# Substitutions in a minibinder against DNA polymerase III subunit chi

The target was the chi subunit of DNA polymerase III, the bacterial replicative polymerase, from Alphaproteobacteria.

Target sequence: MTDISFYHLQRQSLNQALPKLLQKVLERGHRAVVITGNKEMMEELDQVLWSFDPASFLPHGSKGYKWADSQPVYISTEMENPNKADVLVLTDGCKMEDFDGFARVLEMFDGTDPEKVQAARERWTAYKSSGHTLTYWQQTEAGGWSQKAS

The starting design was a 65-residue, three-helix minibinder.

Starting sequence: MTLFERYMKRFSIEQLEIYIEEAEERLEKAKKRKEKSYVSDKRIKTIKKVIKKLKKRLEKQKAKQ

The two are predicted to dock like this:
Amino acid sequence: MTDISFYHLQRQSLNQALPKLLQKVLERGHRAVVITGNKEMMEELDQVLWSFDPASFLPHGSKGYKWADSQPVYISTEMENPNKADVLVLTDGCKMEDFDGFARVLEMFDGTDPEKVQAARERWTAYKSSGHTLTYWQQTEAGGWSQKAS
Amino acid sequence: MTLFERYMKRFSIEQLEIYIEEAEERLEKAKKRKEKSYVSDKRIKTIKKVIKKLKKRLEKQKAKQ
Repeated sequence: MTDISFYHLQRQSLNQALPKLLQKVLERGHRAVVITGNKEMMEELDQVLWSFDPASFLPHGSKGYKWADSQPVYISTEMENPNKADVLVLTDGCKMEDFDGFARVLEMFDGTDPEKVQAARERWTAYKSSGHTLTYWQQTEAGGWSQKAS
Repeated sequence: MTLFERYMKRFSIEQLEIYIEEAEERLEKAKKRKEKSYVSDKRIKTIKKVIKKLKKRLEKQKAKQ
């Protein structure tokens, strides 16, 4: 089964929080594919990864650009794994089909939206019933992550 | 050593050329945005800095060839 981590966003938007998580993924020697709900989200995240920190360009590609197979991070609007990532990042608006072939799944959701929180609870219940290993991270007031007791 | 510097050391000449091309395209897109803001200006400045670093690395790699 797959390790699935839920990230309950509070103080930061996805674009503020995800680059730091991706840095940690890459620092640990893993590759990531990020699935966004639409093209506009994909394009904004792509620009953010080019510019979020002057000291930290995150090497990445997105759908529509060359060399997908060589990118440590790849961003797409479709459920695909062209860079042979072992980490799958799912954002709001994504549809989930299958996590086979991933060592880890990161479920990122807007914790300030009650409907999205409820949808995340429903996914949690379904994944737990399917025998996945689940971890829940809630964003702190300081912008860090606190593991919620499980 | 930063994560970027570690990855950049492993890039081939061709990968460096592709990243420079992609970065220059994004720089032009950022310059053409209607909205002027602190965020917009920071993006332009950062992308220019990334291009400079990539070009410097490319020159080093070509000198080895």

The site combined helical target residues, including L26, E27, D46, W50 and S51, with loops bearing P54, F57, P59, W67 and Q71. All structures and binding effects described here were computed, and none is an experimental observation. Each step was made on the working design, the best so far, and compared with it. Residues belong to the binder unless assigned to the target.

## Step 1: T to F at position 2, Y to K at position 7, Y to V at position 19

T2, in a loop, had no persistent contact. Y7 in helix 1 lay against target L26, P59 and P72, while Y19 in helix 2 met target W50 and F57 and hydrogen-bonded to Q71. The set was predicted to be severely damaging. The binder could not be placed reliably, perhaps because two interface rings were removed at once.

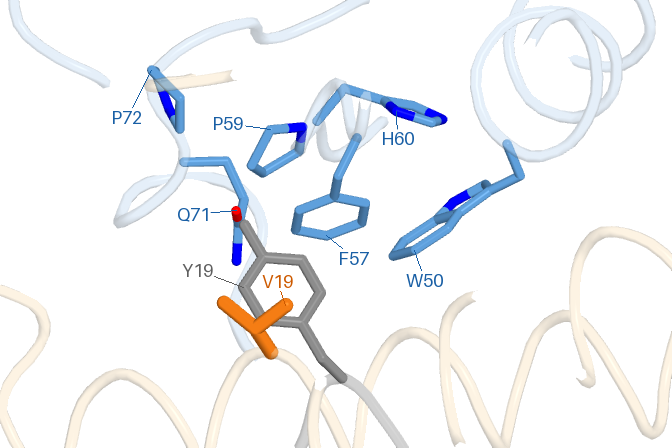
Y to V at position 19 near target W50, F57 and Q71, with the old side chain gray, the new one orange and target residues blue. Throughout, dashed lines are the polar contacts of just the one model drawn; a bond that most other predictions lack is treated as absent in the text.

## Step 2: Y to F at position 7, A to K at position 23, E to I at position 25

Y7 covered target L26, P59 and P72. In helix 2, A23 touched target W50 and E25 had no regular partner. These substitutions were predicted to be damaging, and the binding orientation became uncertain. A long lysine may have crowded W50, though it was not tested alone.

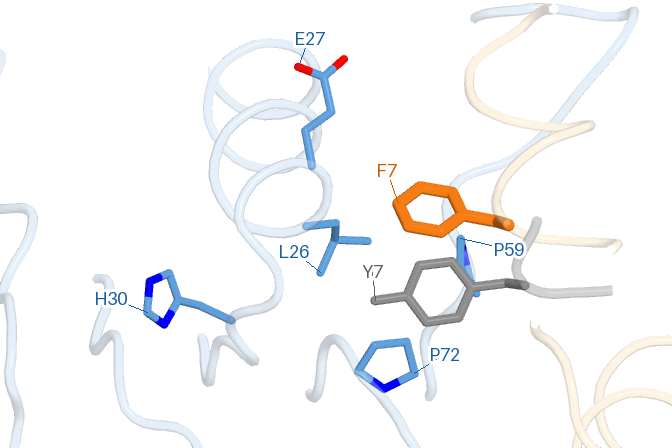
Y to F at position 7, with target L26, P59 and P72.

## Step 3: R to S at position 6, I to L at position 18, A to Y at position 23

R6 in helix 1 grazed target E27, while I18 and A23 in helix 2 met target W67 and W50, respectively. The combination was predicted to be damaging and gave no dependable placement. As in step 2, a large side chain at position 23 was a possible but unisolated cause.

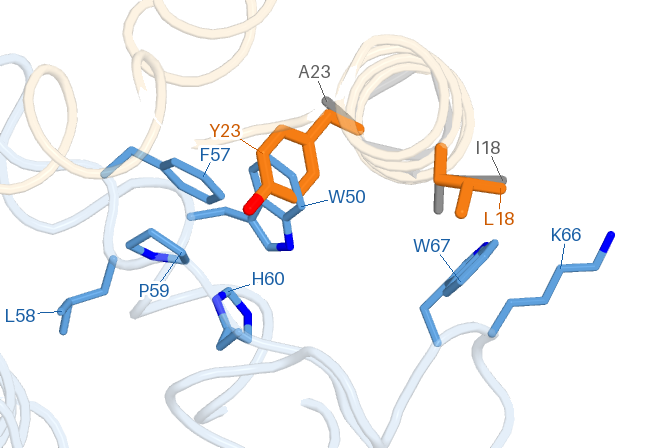
A to Y at position 23 and I to L at position 18, overlaid on the earlier pose near target W50 and W67.

## Step 4: Y to F at position 19

Y19 lay against target W50 and F57 and hydrogen-bonded to Q71. Removing its hydroxyl was predicted to be damaging. F19 contacted target F57, P59 and Q71 but lost W50 and the hydrogen bond, although K53 gained a bond to the target P54 backbone. The hydroxyl probably helped to position the ring.

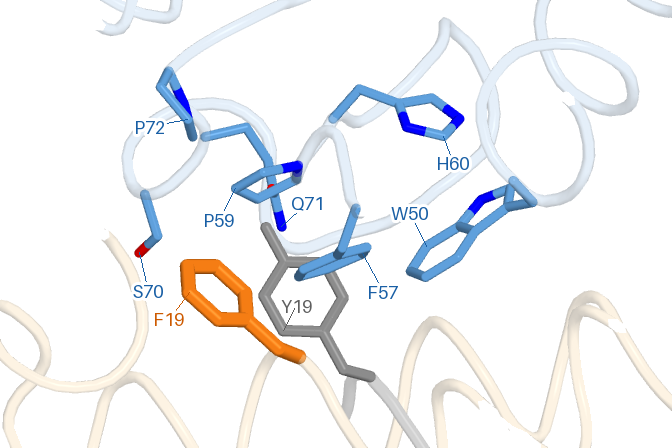
Y to F at position 19, with target W50, F57, P59 and Q71.

## Step 5: T to F at position 2

T2, just before helix 1, had no lasting target contact. Phenylalanine here was predicted to be damaging. It found no partner either, and although E21 reached target W67, L3 lost target Q23 and L26, and Y7 lost P72. The ring may have unsettled the start of the helix, which threonine is well suited to cap.

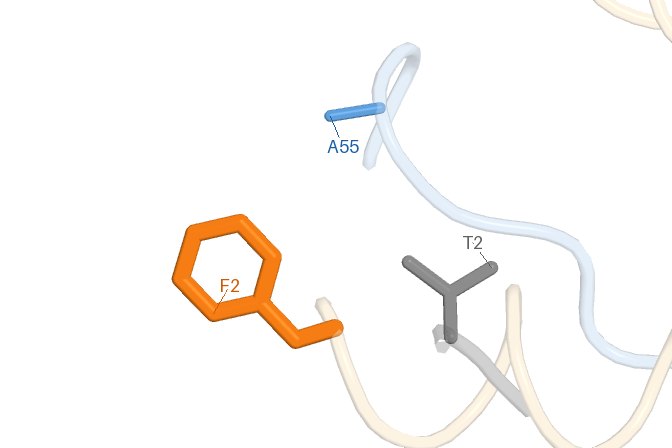
T to F at position 2, with target A55.

## Step 6: L to Y at position 54

L54 in helix 3 had no consistent contact with the target. Tyrosine was predicted to be strongly advantageous, and this variant became the working design. Y54 only brushed target Q71, but Y19 moved from target W50 and F57 to W67, contacting it and hydrogen-bonding to its backbone. I18 gained target K66, while F11 lost P59. The benefit was probably indirect, with the larger ring reseating helix 2 against that target loop.

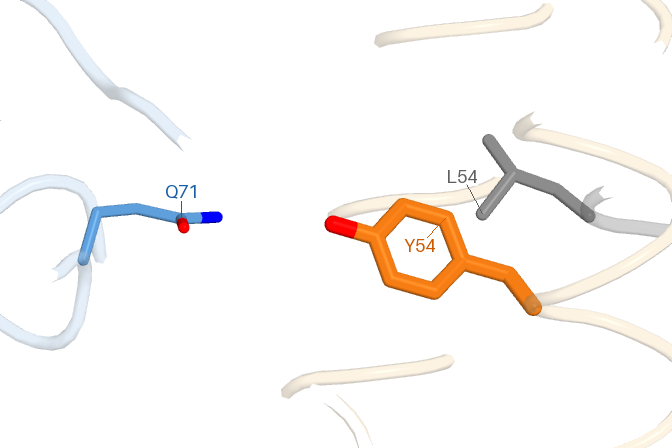
L to Y at position 54, with target Q71.

## Step 7: K to M at position 9

K9 in helix 1 did not engage the target. Methionine was predicted to be tolerated, with essentially no change, and was not kept. M9 also lacked a partner, suggesting that the charge here mattered little.

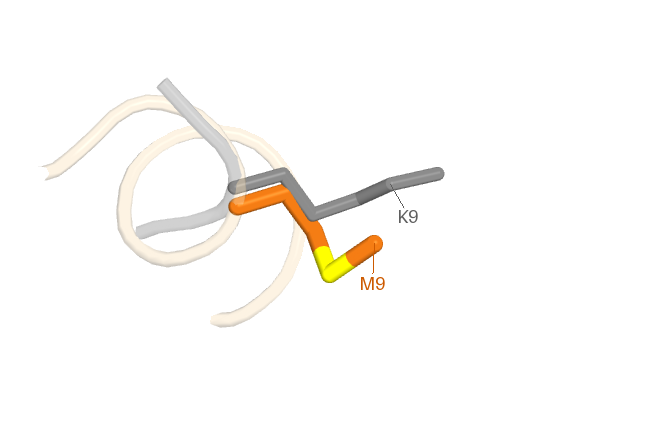
K to M at position 9, with no target residue near enough to draw.

## Step 8: Y to F at position 19, E to G at position 22, K to Q at position 49

Y19 contacted target W67 and Q71 and bonded to the W67 backbone. E22 in helix 2 met target Y65 and bonded to the K66 backbone, while K49 in helix 3 skimmed target P54 and A55. Together the substitutions were predicted to be highly damaging. The binder shifted: F19 lay against target S70 and Q71, G22 scarcely reached K66, and Q49 had no partner. E21 and E25 picked up target K66, but apparently could not make up for the two lost backbone bonds and the loosening of Q15 and I18.

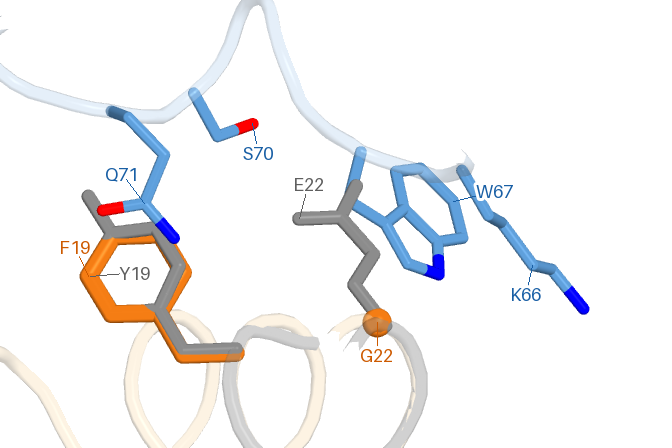
Y to F at position 19 and E to G at position 22 near target K66, W67 and Q71, with the old binder overlaid on the new pose.

## Step 9: F to Y at position 4, Y to R at position 7, R to Y at position 26

F4 in helix 1 rested on target F57. Y7 met target L26, P59 and P72 and bonded to the H30 backbone. R26 in helix 2 lay against target W50 and formed a salt bridge with D46. The trio was predicted to be severely damaging, with no trustworthy pose. Tyrosine could not supply the salt bridge, which may have contributed.

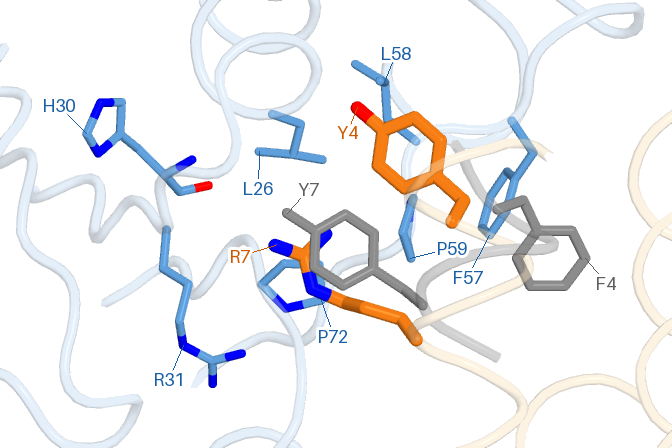
Y to R at position 7 and F to Y at position 4, overlaid on the earlier pose near target L26, F57 and P59.

## Step 10: F to K at position 4, F to Y at position 11, E to A at position 22

F4 contacted target F57, the loop residue F11 grazed target S70 and Q71, and E22 engaged target Y65 and the K66 backbone. This set was predicted to be very damaging. In a shifted pose, K4 formed a salt bridge with target D53 and touched S56, Y11 met P59, and A22 made only glancing contacts. L3 and Y7 both left target L26, suggesting that new polar contacts were a poor exchange for nonpolar ones.

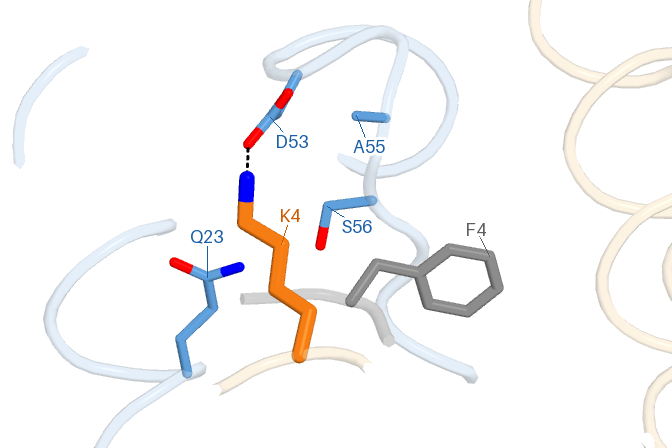
F to K at position 4 near target D53 and S56, with the old binder overlaid on the new pose.

## Step 11: I to V at position 47

I47 in helix 3 sat against target W50. The shorter valine was predicted to be damaging. V47 still touched W50, so the contacts offered no clear explanation, although one carbon fewer may have loosened the fit.

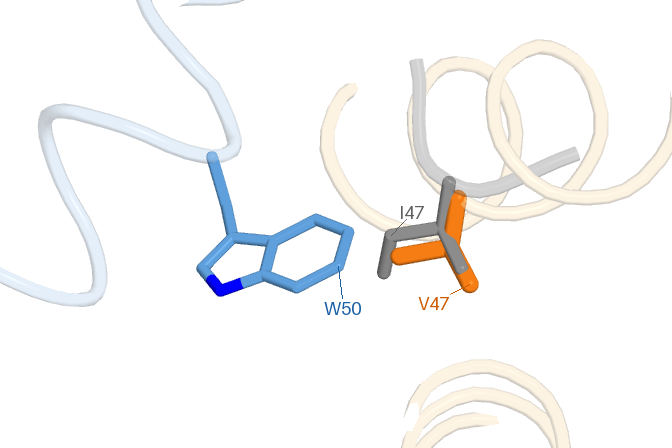
I to V at position 47, with target W50.

## Step 12: K to L at position 42

K42 in helix 3 lay along target S51 and P54. Leucine was predicted to be damaging. It kept both contacts, but neighbouring R43 lost target W50. A flexible, charged side chain may have suited this edge better than a branched, nonpolar one.

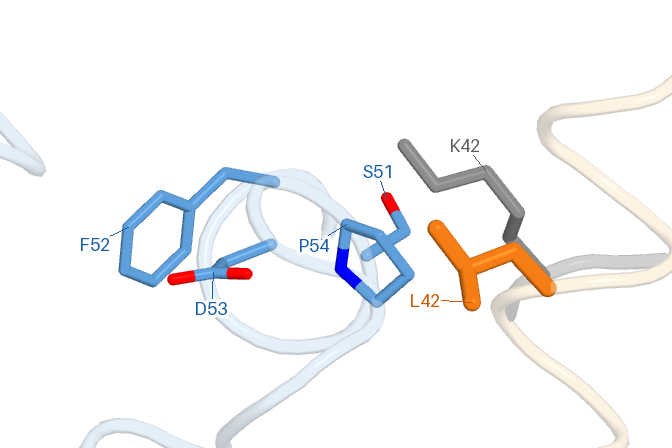
K to L at position 42, with target S51 and P54.

## Step 13: F to M at position 4

The F4 ring lay against target F57. Its replacement with methionine was predicted to be strongly damaging. M4 reached target F57 and P59, and A23, R26 and T46 gained contacts, but K42 lost target S51 and R43 lost W50. A rigid aromatic ring probably fixed the binder's position better than a flexible chain.

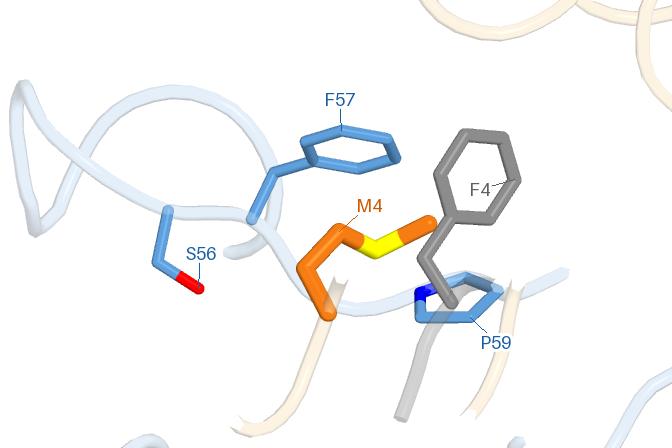
F to M at position 4, with target F57 and P59.

## Step 14: K to Y at position 42

K42 contacted target S51 and P54. Tyrosine here was predicted to be highly damaging. Y42 kept both partners and bonded to the target S51 backbone, and A23 gained target W50, but R43 and T46 both lost W50. Like leucine, the ring seemed to disturb how helix 3 met that tryptophan.

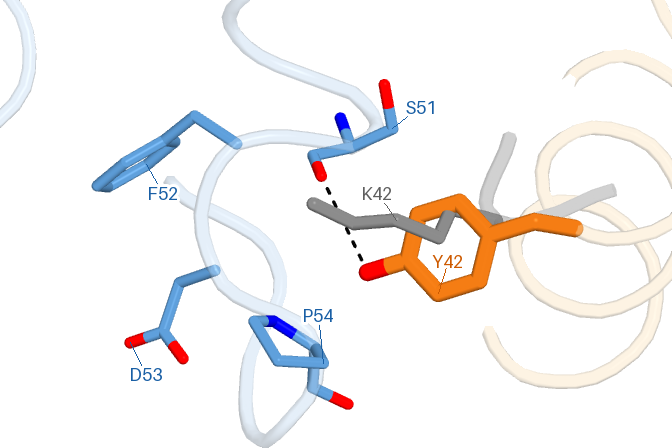
K to Y at position 42, with target S51, F52 and P54.

## Step 15: L to Y at position 3, Y to R at position 7, V to T at position 50

L3 in helix 1 touched target L26 and E27, and Y7 engaged target L26, P59, P72 and the H30 backbone. V50 in helix 3 met target W50 and F57. The substitutions were predicted to be severely damaging and left the placement unresolved. All three put polar groups at largely nonpolar contacts, but their effects could not be separated.

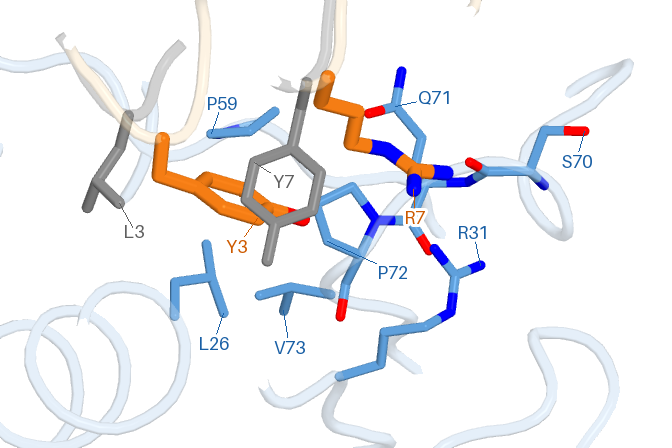
Y to R at position 7 and L to Y at position 3, overlaid on the earlier pose near target L26, P59 and P72.

## Step 16: E to V at position 14, K to Y at position 42, R to A at position 43

E14 in helix 2 touched target W67, K42 met target S51 and P54, and R43 spanned target Q47, W50 and S51. The combination was predicted to be very damaging, and no reliable complex emerged. Y42 had already fared poorly alone, and alanine probably could not cover the surface that R43 had.

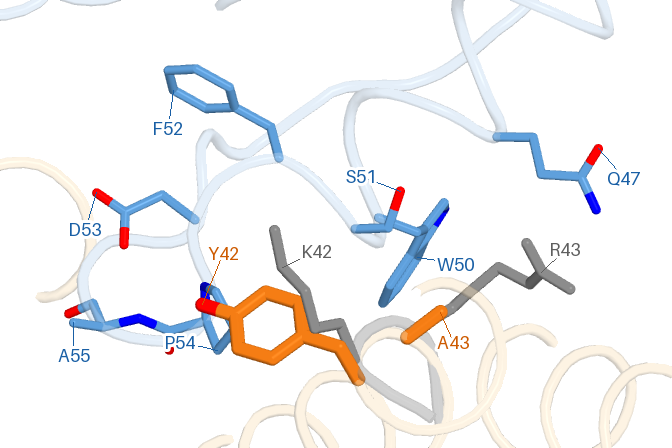
K to Y at position 42 and R to A at position 43, overlaid on the earlier pose near target Q47, W50, S51 and P54.

## Step 17: T to Y at position 46

T46 in helix 3 contacted target W50 and P54 and hydrogen-bonded to the W50 backbone. Tyrosine was predicted to be strongly damaging. Y46 touched target S51 and P54 without that bond. R26 gained target Y65, but E22, K42 and R43 each lost an interaction, suggesting that the ring was too large for this close approach.

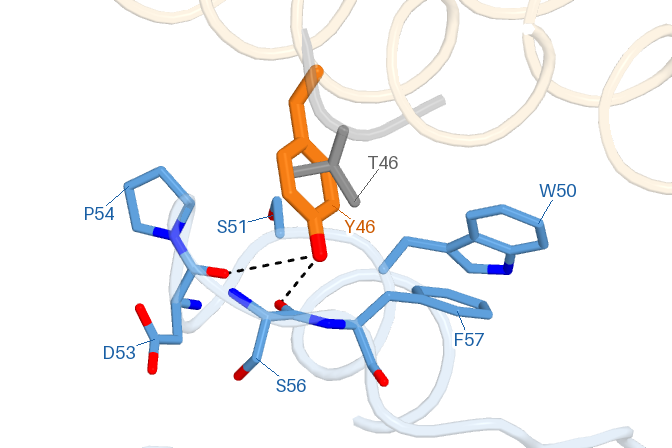
T to Y at position 46, with target W50, S51 and P54.

## Step 18: Y to W at position 19, K to Y at position 42, R to N at position 43

Y19 engaged target W67 and Q71, K42 met target S51 and P54, and R43 lay across target Q47, W50 and S51. This set was predicted to be severely damaging, with no well-defined pose. The unfavorable Y42, the missing Y19 hydroxyl and the shorter residue 43 could each have contributed.

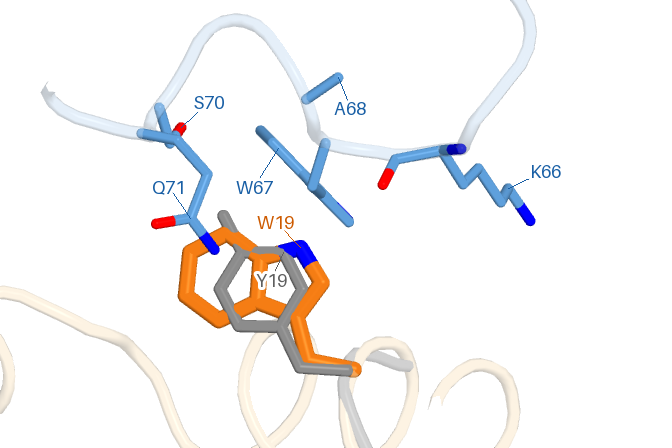
Y to W at position 19, overlaid on the earlier pose near target K66, W67 and Q71.

## Step 19: Y to K at position 7, I to V at position 18, K to M at position 49

Y7 contacted target L26, P59 and P72 and bonded to the H30 backbone. I18 met target K66 and W67, and K49 grazed target P54 and A55. These substitutions were predicted to be advantageous, and all three entered the working design. K7 lay against target L26 and bonded to its backbone, V18 kept K66, and M49 lightly touched P54 and F57. F4 gained target P59, possibly using room vacated by Y7, while E22 lost Y65. No single substitution could be credited.

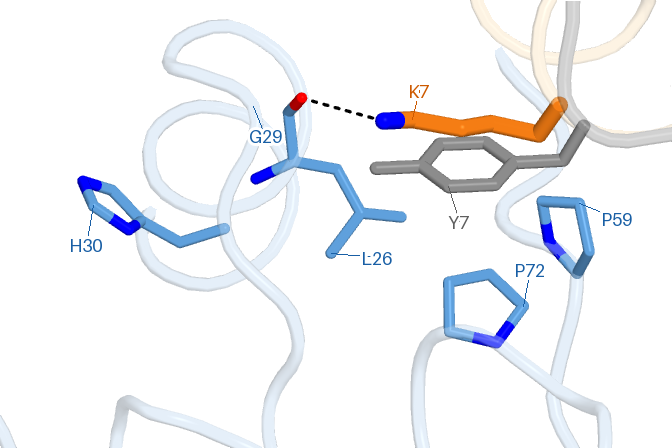
Y to K at position 7, with target L26, H30 and P59.

## The final design

The best design overall came from step 19 and differed from the start by K7, V18, M49 and Y54. It was predicted to be much better than the starting design, with a confidently modelled interface.

Final sequence: MTLFERKMKRFSIEQLEVYIEEAEERLEKAKKRKEKSYVSDKRIKTIKMVIKKYKKRLEKQKAKQ

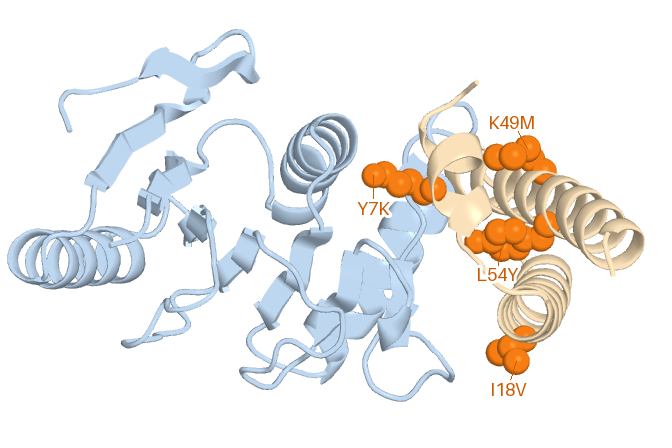
The final complex, with the target pale blue, the binder pale orange and the substituted side chains as orange spheres.

## What the predictions favored

Target W50 was the centre of the modelled interface, surrounded by R26, R43, T46, I47 and V50. The predictions favored a small hydrogen-bonding residue at position 46, isoleucine over valine at 47, and lysine over leucine or tyrosine at 42. R26, paired with target D46, and R43 were changed only in unfavorable combinations, so their individual importance remained an inference.

At the target loop carrying K66 and W67, the predictions favored side chains able to hydrogen-bond to the backbone, namely Y19 and E22. Tyrosine at position 54 appeared to support this arrangement indirectly. In helix 1, phenylalanine was preferred at position 4, against target F57 and P59, with L3 beside target L26. Position 7 did not require a ring, since lysine appeared in the best design as well as in the unfavorable step 1.

The predictions argued against bulky rings at positions 2, 42 and 46, removal of the Y19 hydroxyl and, less certainly, large residues at position 23. New contacts generally did not compensate for weakening those around target W50.